Mutating a minibinder against a Spy/CpxP family chaperone

The target is a Spy/CpxP family protein refolding chaperone from an unclassified Methyloversatilis.

Target sequence: MIRRLVPWLTSALLLLSPALAETRSSDLPGPVQAALLDLQKALQLTPQQQVQFTRALAVTREVMPQMRANHQALLEATKAELDKEVPDLATLAAQRDDNVLADLALRQRARAEWLALYALLTPEQVAVLRDELKRRAEQMDALRAILPRAAASLI

Starting binder sequence: SLSFYEQVIESAIKKAKKKGDEKAVAALKELQKEYFEESDDDDDAEVLFDIFQKVLKKQKKKGKKKVVASVVSNFVAGIEEQLEEGEYVLFAFL

Co-folded model of the target and the binder:
Amino acid sequence: MIRRLVPWLTSALLLLSPALAETRSSDLPGPVQAALLDLQKALQLTPQQQVQFTRALAVTREVMPQMRANHQALLEATKAELDKEVPDLATLAAQRDDNVLADLALRQRARAEWLALYALLTPEQVAVLRDELKRRAEQMDALRAILPRAAASLI
Amino acid sequence: SLSFYEQVIESAIKKAKKKGDEKAVAALKELQKEYFEESDDDDDAEVLFDIFQKVLKKQKKKGKKKVVASVVSNFVAGIEEQLEEGEYVLFAFL
Repeated sequence: MIRRLVPWLTSALLLLSPALAETRSSDLPGPVQAALLDLQKALQLTPQQQVQFTRALAVTREVMPQMRANHQALLEATKAELDKEVPDLATLAAQRDDNVLADLALRQRARAEWLALYALLTPEQVAVLRDELKRRAEQMDALRAILPRAAASLI
Repeated sequence: SLSFYEQVIESAIKKAKKKGDEKAVAALKELQKEYFEESDDDDDAEVLFDIFQKVLKKQKKKGKKKVVASVVSNFVAGIEEQLEEGEYVLFAFL
């Protein structure tokens, strides 16, 4: 009995491990997932911290597709309305406001889980996180600096 | 597993593939290979840009104006996508 269940139980354990299952589903954009997995490695999480990381990752995987779907729906509604001879701009403005509020609520849900993880970090782990977030901000600034230069390369 | 700057290149390749631009895909894959071989543990946007320019110069010498324009367009779009997604990661904590 036990010997014949090992391969099946291994597959079931992967399905019961939300972090591994979330990684396989790839519901996050590649850059977001890569950054979060790098952070996971850098922090060397304890078991309790890992549980919270897994929860935060699961909420992030739920939130991101909803934000993308809401953005796509708003874009499509905007295009359709602007194809009319007399667009109803008051309705479009209300739809945009609703999208901003929905987007904020989704971001707040994900951020609450990441801040719950932050509250569990040791001072040494906080230093690692601070340095990683700072490095990421600097990488984004450097990338912003080359963007107009890359665009100008057509000349 | 891909670094911050490597994801720019991957995004550009995916966008070129989606458009069916096989010659741009080939040029962007060359950029990816050279960046992976040239980059060390110290990721640098200037290294990425220099290799991008090197790949463009090869296409310009071949007289491939349409390929150059497509590589630039997809590379710029890859930068824009990485910045947008990177902002989400950064602000998840802030």

All structures and binding outcomes here are computed predictions, not measurements.

The first mutant is K60T. In the starting binder, our initial template, K60 on helix 3 hydrogen bonds to the backbone of the target's S153. With the mutation, the binder is predicted to bind as before. Threonine makes no steady contact with the target, while the binder's L90 picks up target R136. The lysine's hydrogen bond seems dispensable, and the template keeps K60.

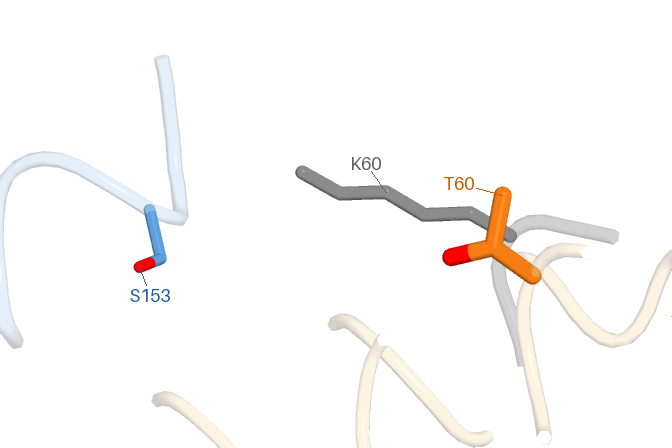
K60T beside target S153, with the old side chain in gray, the new one in orange and the target's residues in blue. The close-ups each come from a single predicted structure, whose polar contacts are dashed; the text goes by what most predictions agree on, which may be fewer bonds.

Next is F4L on helix 1, where the phenylalanine rests against the target's R136, Q139, M140 and L143. The modelled interface becomes neither stronger nor weaker. Leucine keeps all of these but R136, which the binder's V89 and L90 now touch, and binder Q82 loses target L143. A smaller hydrophobic side chain apparently covers this patch well enough. F4 stays.

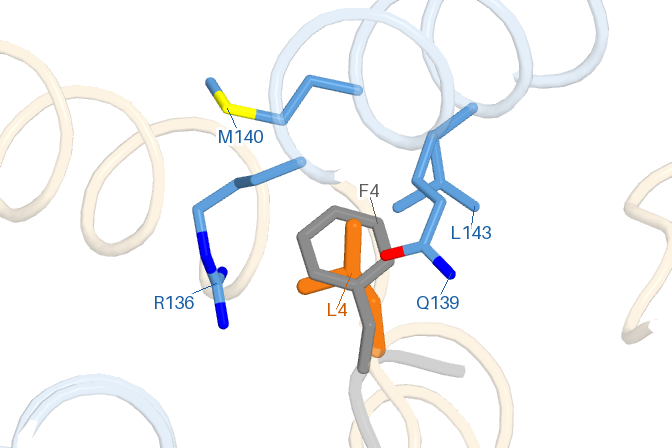
F4L with target residues R136, Q139, M140 and L143.

A92Q lengthens a helix 4 residue that only grazes the target's R111 and W114. The mutant is expected to hold on about as tightly as the template. Glutamine lies against W114 and hydrogen bonds to it, but burying a polar amide means giving up water, which may cancel the benefit. The mutation is not kept.

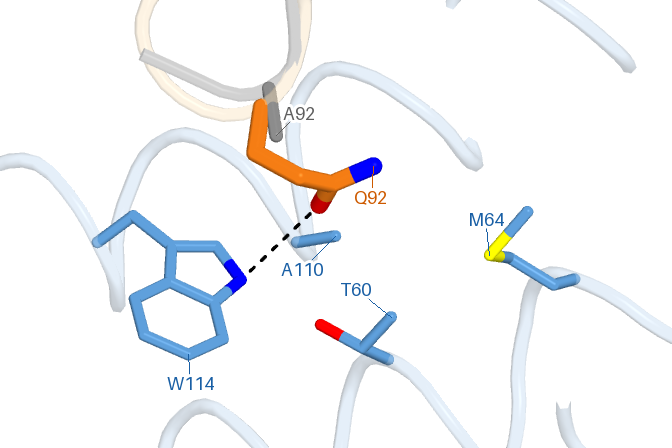
A92Q with target residues T60, M64, A110 and W114.

F52E/F91L replaces two of the binder's phenylalanines. F52 sits against the target's A150 and S153, while F91 just brushes its R111. Predicted affinity stays level. E52 has no stable contact, L91 lightly touches target R107 and R111, and the binder's L90 gains R136. Neither ring looks essential, although opposing effects could be hiding in the pair. The template is unchanged.

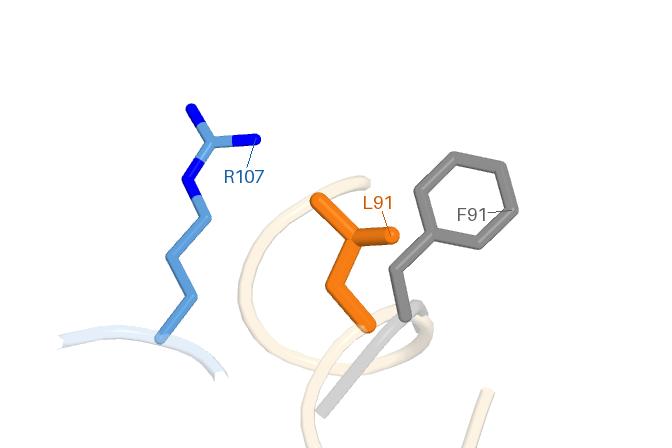
F91L next to target R107.

In Q53M/I79Y, the residues replaced are Q53 on helix 3, which hydrogen bonds to the target's S153, and I79 on helix 4, which nestles against its L143, I146 and L147. The likely effect is that binding gets much weaker. The mutant cannot be placed on the target with confidence, so there are no new contacts to read. A bulky tyrosine with a polar tip may not fit where isoleucine meets that hydrophobic surface, but this pair cannot separate its effect from that of Q53M. Both are discarded.

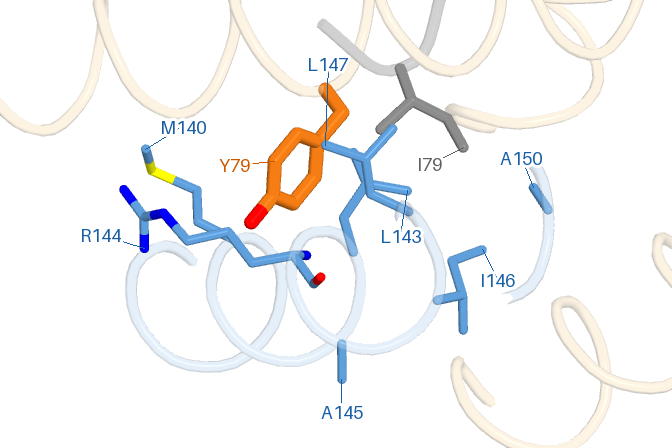
I79Y laid onto the template's pose, with target residues M140, L143, R144, A145, I146, L147 and A150.

E85I changes a helix 4 glutamate that lies against the target's P29, P31 and V32. Computed affinity is essentially unchanged. Isoleucine touches P31 and V32 but not P29, and the binder's Q7 loses P31. A hydrocarbon should suit these nonpolar neighbours, so the lost contacts may offset what removing the charge gains. The template keeps E85.

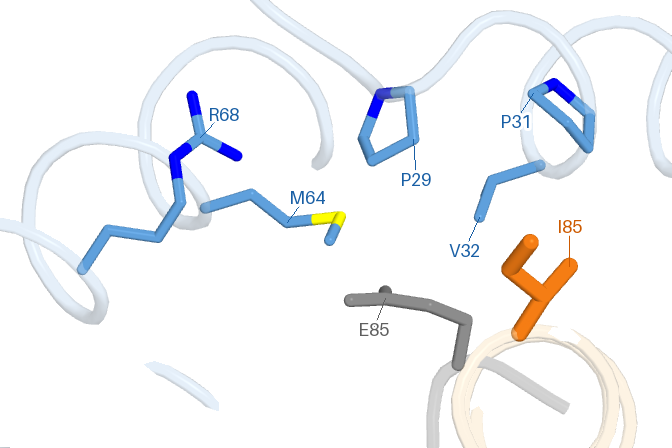
E85I with target residues P29, P31, V32, M64 and R68.

E85L puts leucine in place of the same glutamate, on the same P29, P31 and V32 patch of the target. This binder is predicted to bind more readily. Leucine keeps the whole patch, and the binder's L90 adds target R136, a contact also seen in mutants that made no difference. Shape probably matters as well as hydrophobicity: leucine branches farther from the backbone than isoleucine and sits more comfortably in a helix. This mutant becomes the template.

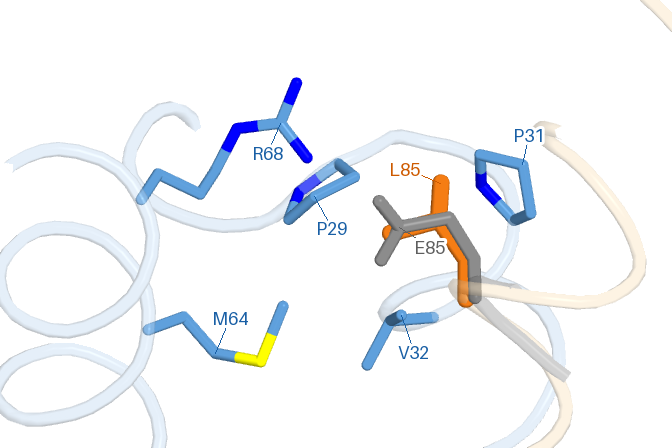
E85L with target residues P29, P31, V32, M64 and R68.

A92L returns to the helix 4 alanine, which in the current template rests on the target's W114. In the model, the interface becomes stronger. Leucine touches target L36 and T60 as well as W114, and the binder's F91 settles against R107. The alanine seems to have left a largely hydrophobic pocket underfilled, and leucine can occupy it without the cost of burying glutamine's amide. A92L joins E85L in the template.

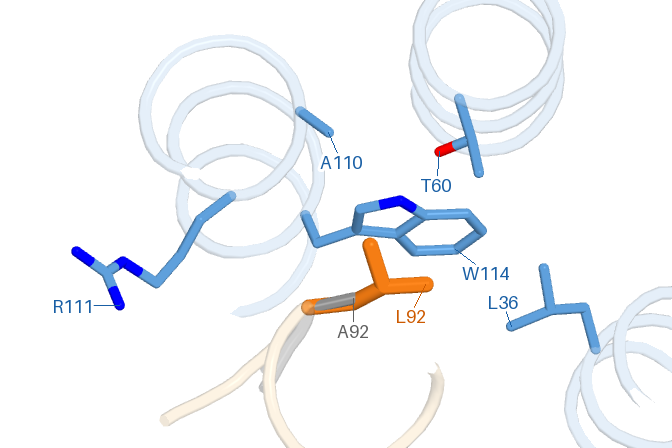
A92L with target residues L36, T60, A110, R111 and W114.

Next door, F91N replaces the ring that now leans on the target's R107. The mutant is predicted to hold on more tightly than the template. Asparagine only skims target R107 and R111, so the contacts do not explain the gain. A small polar residue may suit this charged edge better than a hydrophobic one, which would fit the uneventful earlier mutant containing F91L. F91N is carried forward.

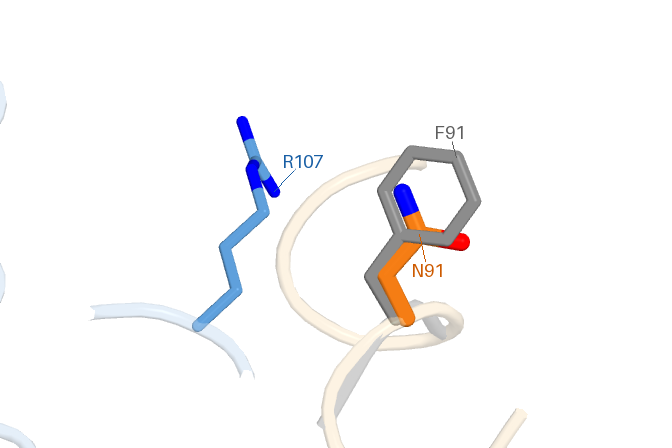
F91N next to target R107.

V72P alters a helix 4 valine that touches the target's S153 and L154. Modelled affinity stays about level. Proline keeps both contacts, perhaps because it is similarly compact and nonpolar, while the binder's Q53 loses its hydrogen bond to S153. Losing that bond so cheaply points toward I79Y as the trouble in Q53M/I79Y, without proving it. V72 stays.

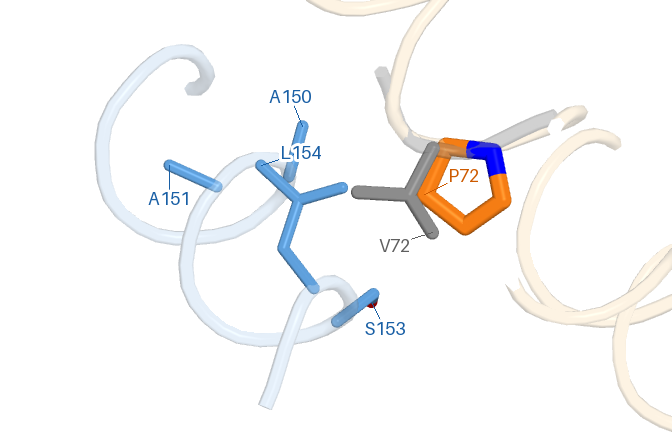
V72P with target residues A150, A151, S153 and L154.

K60R revisits the helix 3 lysine, which by now makes only glancing contact with the target's S153 and I155. The likely effect is that binding gets neither stronger nor weaker. Arginine restores the hydrogen bond to the S153 backbone. As with K60T, that bond appears to count for little, perhaps because water competes for it near the end of the target's chain. The template keeps its lysine.

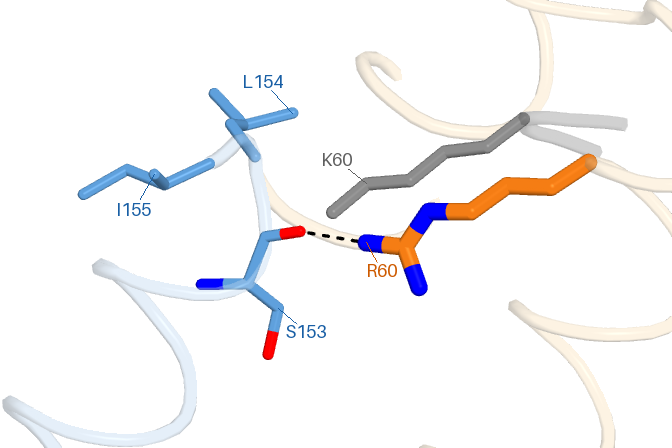
K60R with target residues S153, L154 and I155.

V72T/Q82I makes two changes on helix 4, where V72 touches the target's S153 and L154, and Q82 its L143. Predicted affinity is about the same. Threonine, close to valine in shape, keeps the same partners, and isoleucine holds L143 while adding target P31. Unless their effects cancel, both positions seem to tolerate a change in polarity. Neither mutation is kept.

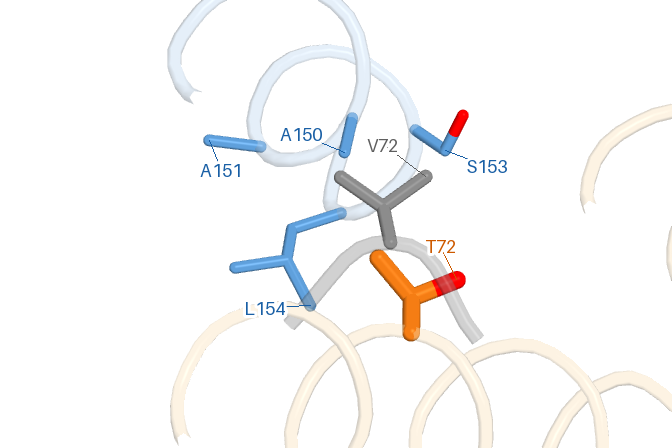
V72T with target residues A150, A151, S153 and L154.

Y5M/Y88Q swaps out two of the binder's tyrosines. Y5 lies against the target's Q139 and L143 and hydrogen bonds to the Q139 backbone, while Y88 covers its V32, T60, M64 and M67. The mutant is expected to bind more readily. M5 keeps the packing without the hydrogen bond, and Q88 merely grazes target P29, V32 and M64. Elsewhere, binder D43 gains a hydrogen bond to Q139, and binder L90 loses target L133. With so much contact given up, the gain is hard to explain. Shedding bulk may let the binder seat better, but neither mutation can be credited alone. Both enter the template.

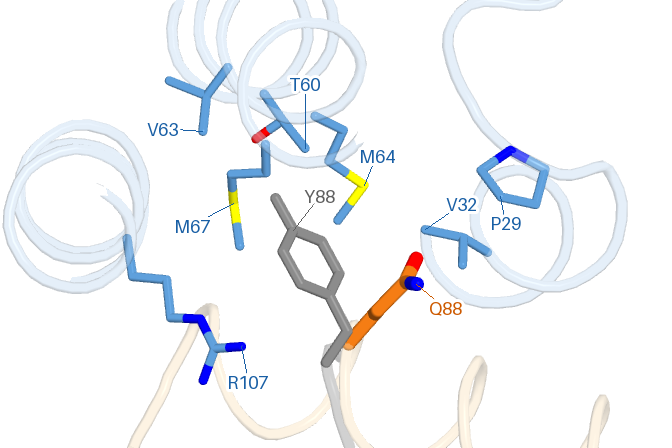
Y88Q with target residues P29, V32, T60, V63, M64, M67 and R107.

V89L enlarges a helix 4 valine that sits against the target's V32, A35 and R136. The computed interface is neither stronger nor weaker. Leucine keeps A35 and R136 and trades V32 for L36, which looks like an even exchange of hydrophobic partners. V89 stays.

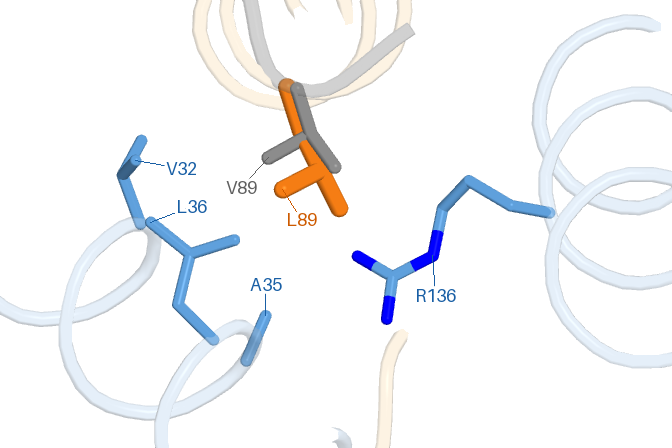
V89L with target residues V32, A35, L36 and R136.

F52M changes the helix 3 phenylalanine lying on the target's A150 and S153. The binder is predicted to hold on about as tightly as the template. Methionine touches only A150. Together with the mutant containing F52E, this suggests the ring contributes little. The template keeps F52.

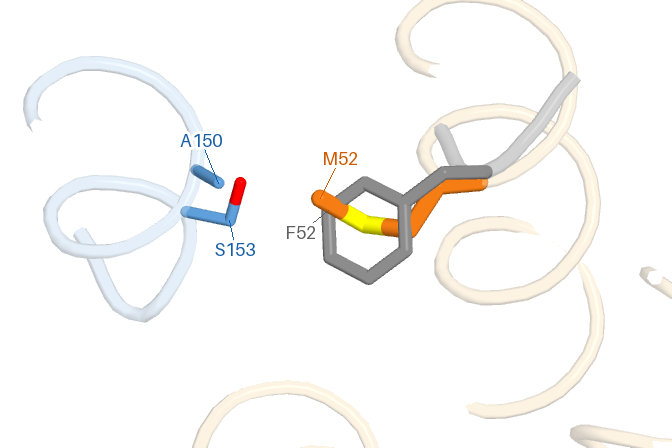
F52M with target residues A150 and S153.

The best design overall is Y5M/E85L/Y88Q/F91N/A92L. It is predicted to bind far better than the starting binder, and its interface is modelled with confidence.

Final binder sequence: SLSFMEQVIESAIKKAKKKGDEKAVAALKELQKEYFEESDDDDDAEVLFDIFQKVLKKQKKKGKKKVVASVVSNFVAGIEEQLELGEQVLNLFL

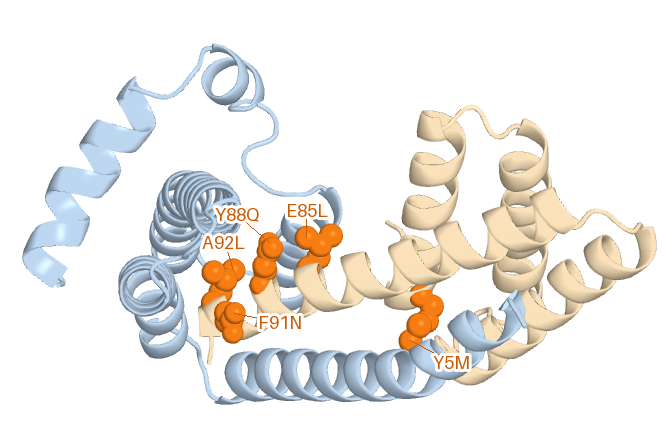
The final complex, with the target in pale blue, the binder in pale orange and the side chains that differ from the start as orange spheres.

What the predictions favor against this target is a mostly hydrophobic interface carried by the binder's helix 4. Its V76, I79 and L83 line the target's helical stretch from M140 to A151, flanked by F4, M5 and V8 from helix 1 and A45 and F49 from helix 3. Farther along, L90 meets target R136, A137 and M140, and F93 sits among target L39, W114, L129 and L133. Binder E46 and E87 form salt bridges with target R149 and R144, respectively. Most of these positions were never mutated, so their importance is inferred from the structure.

The clearest predicted preferences are for leucine at binder position 85, against target P29, P31 and V32, and at 92, against target L36, T60 and W114. Isoleucine at the former and glutamine at the latter bring no gain. Binder position 91 favors a small polar asparagine over phenylalanine, and methionine at 5 with glutamine at 88 is favored as a pair over the tyrosines.

Binder positions 4, 52, 60, 72, 82 and 89 accept the substitutions tried with little predicted effect, and an extra hydrogen bond or contact is no guarantee of improvement. The combination to avoid is Q53M/I79Y, most plausibly because the surface formed by the target's L143, I146 and L147 needs a compact aliphatic side chain at binder position 79.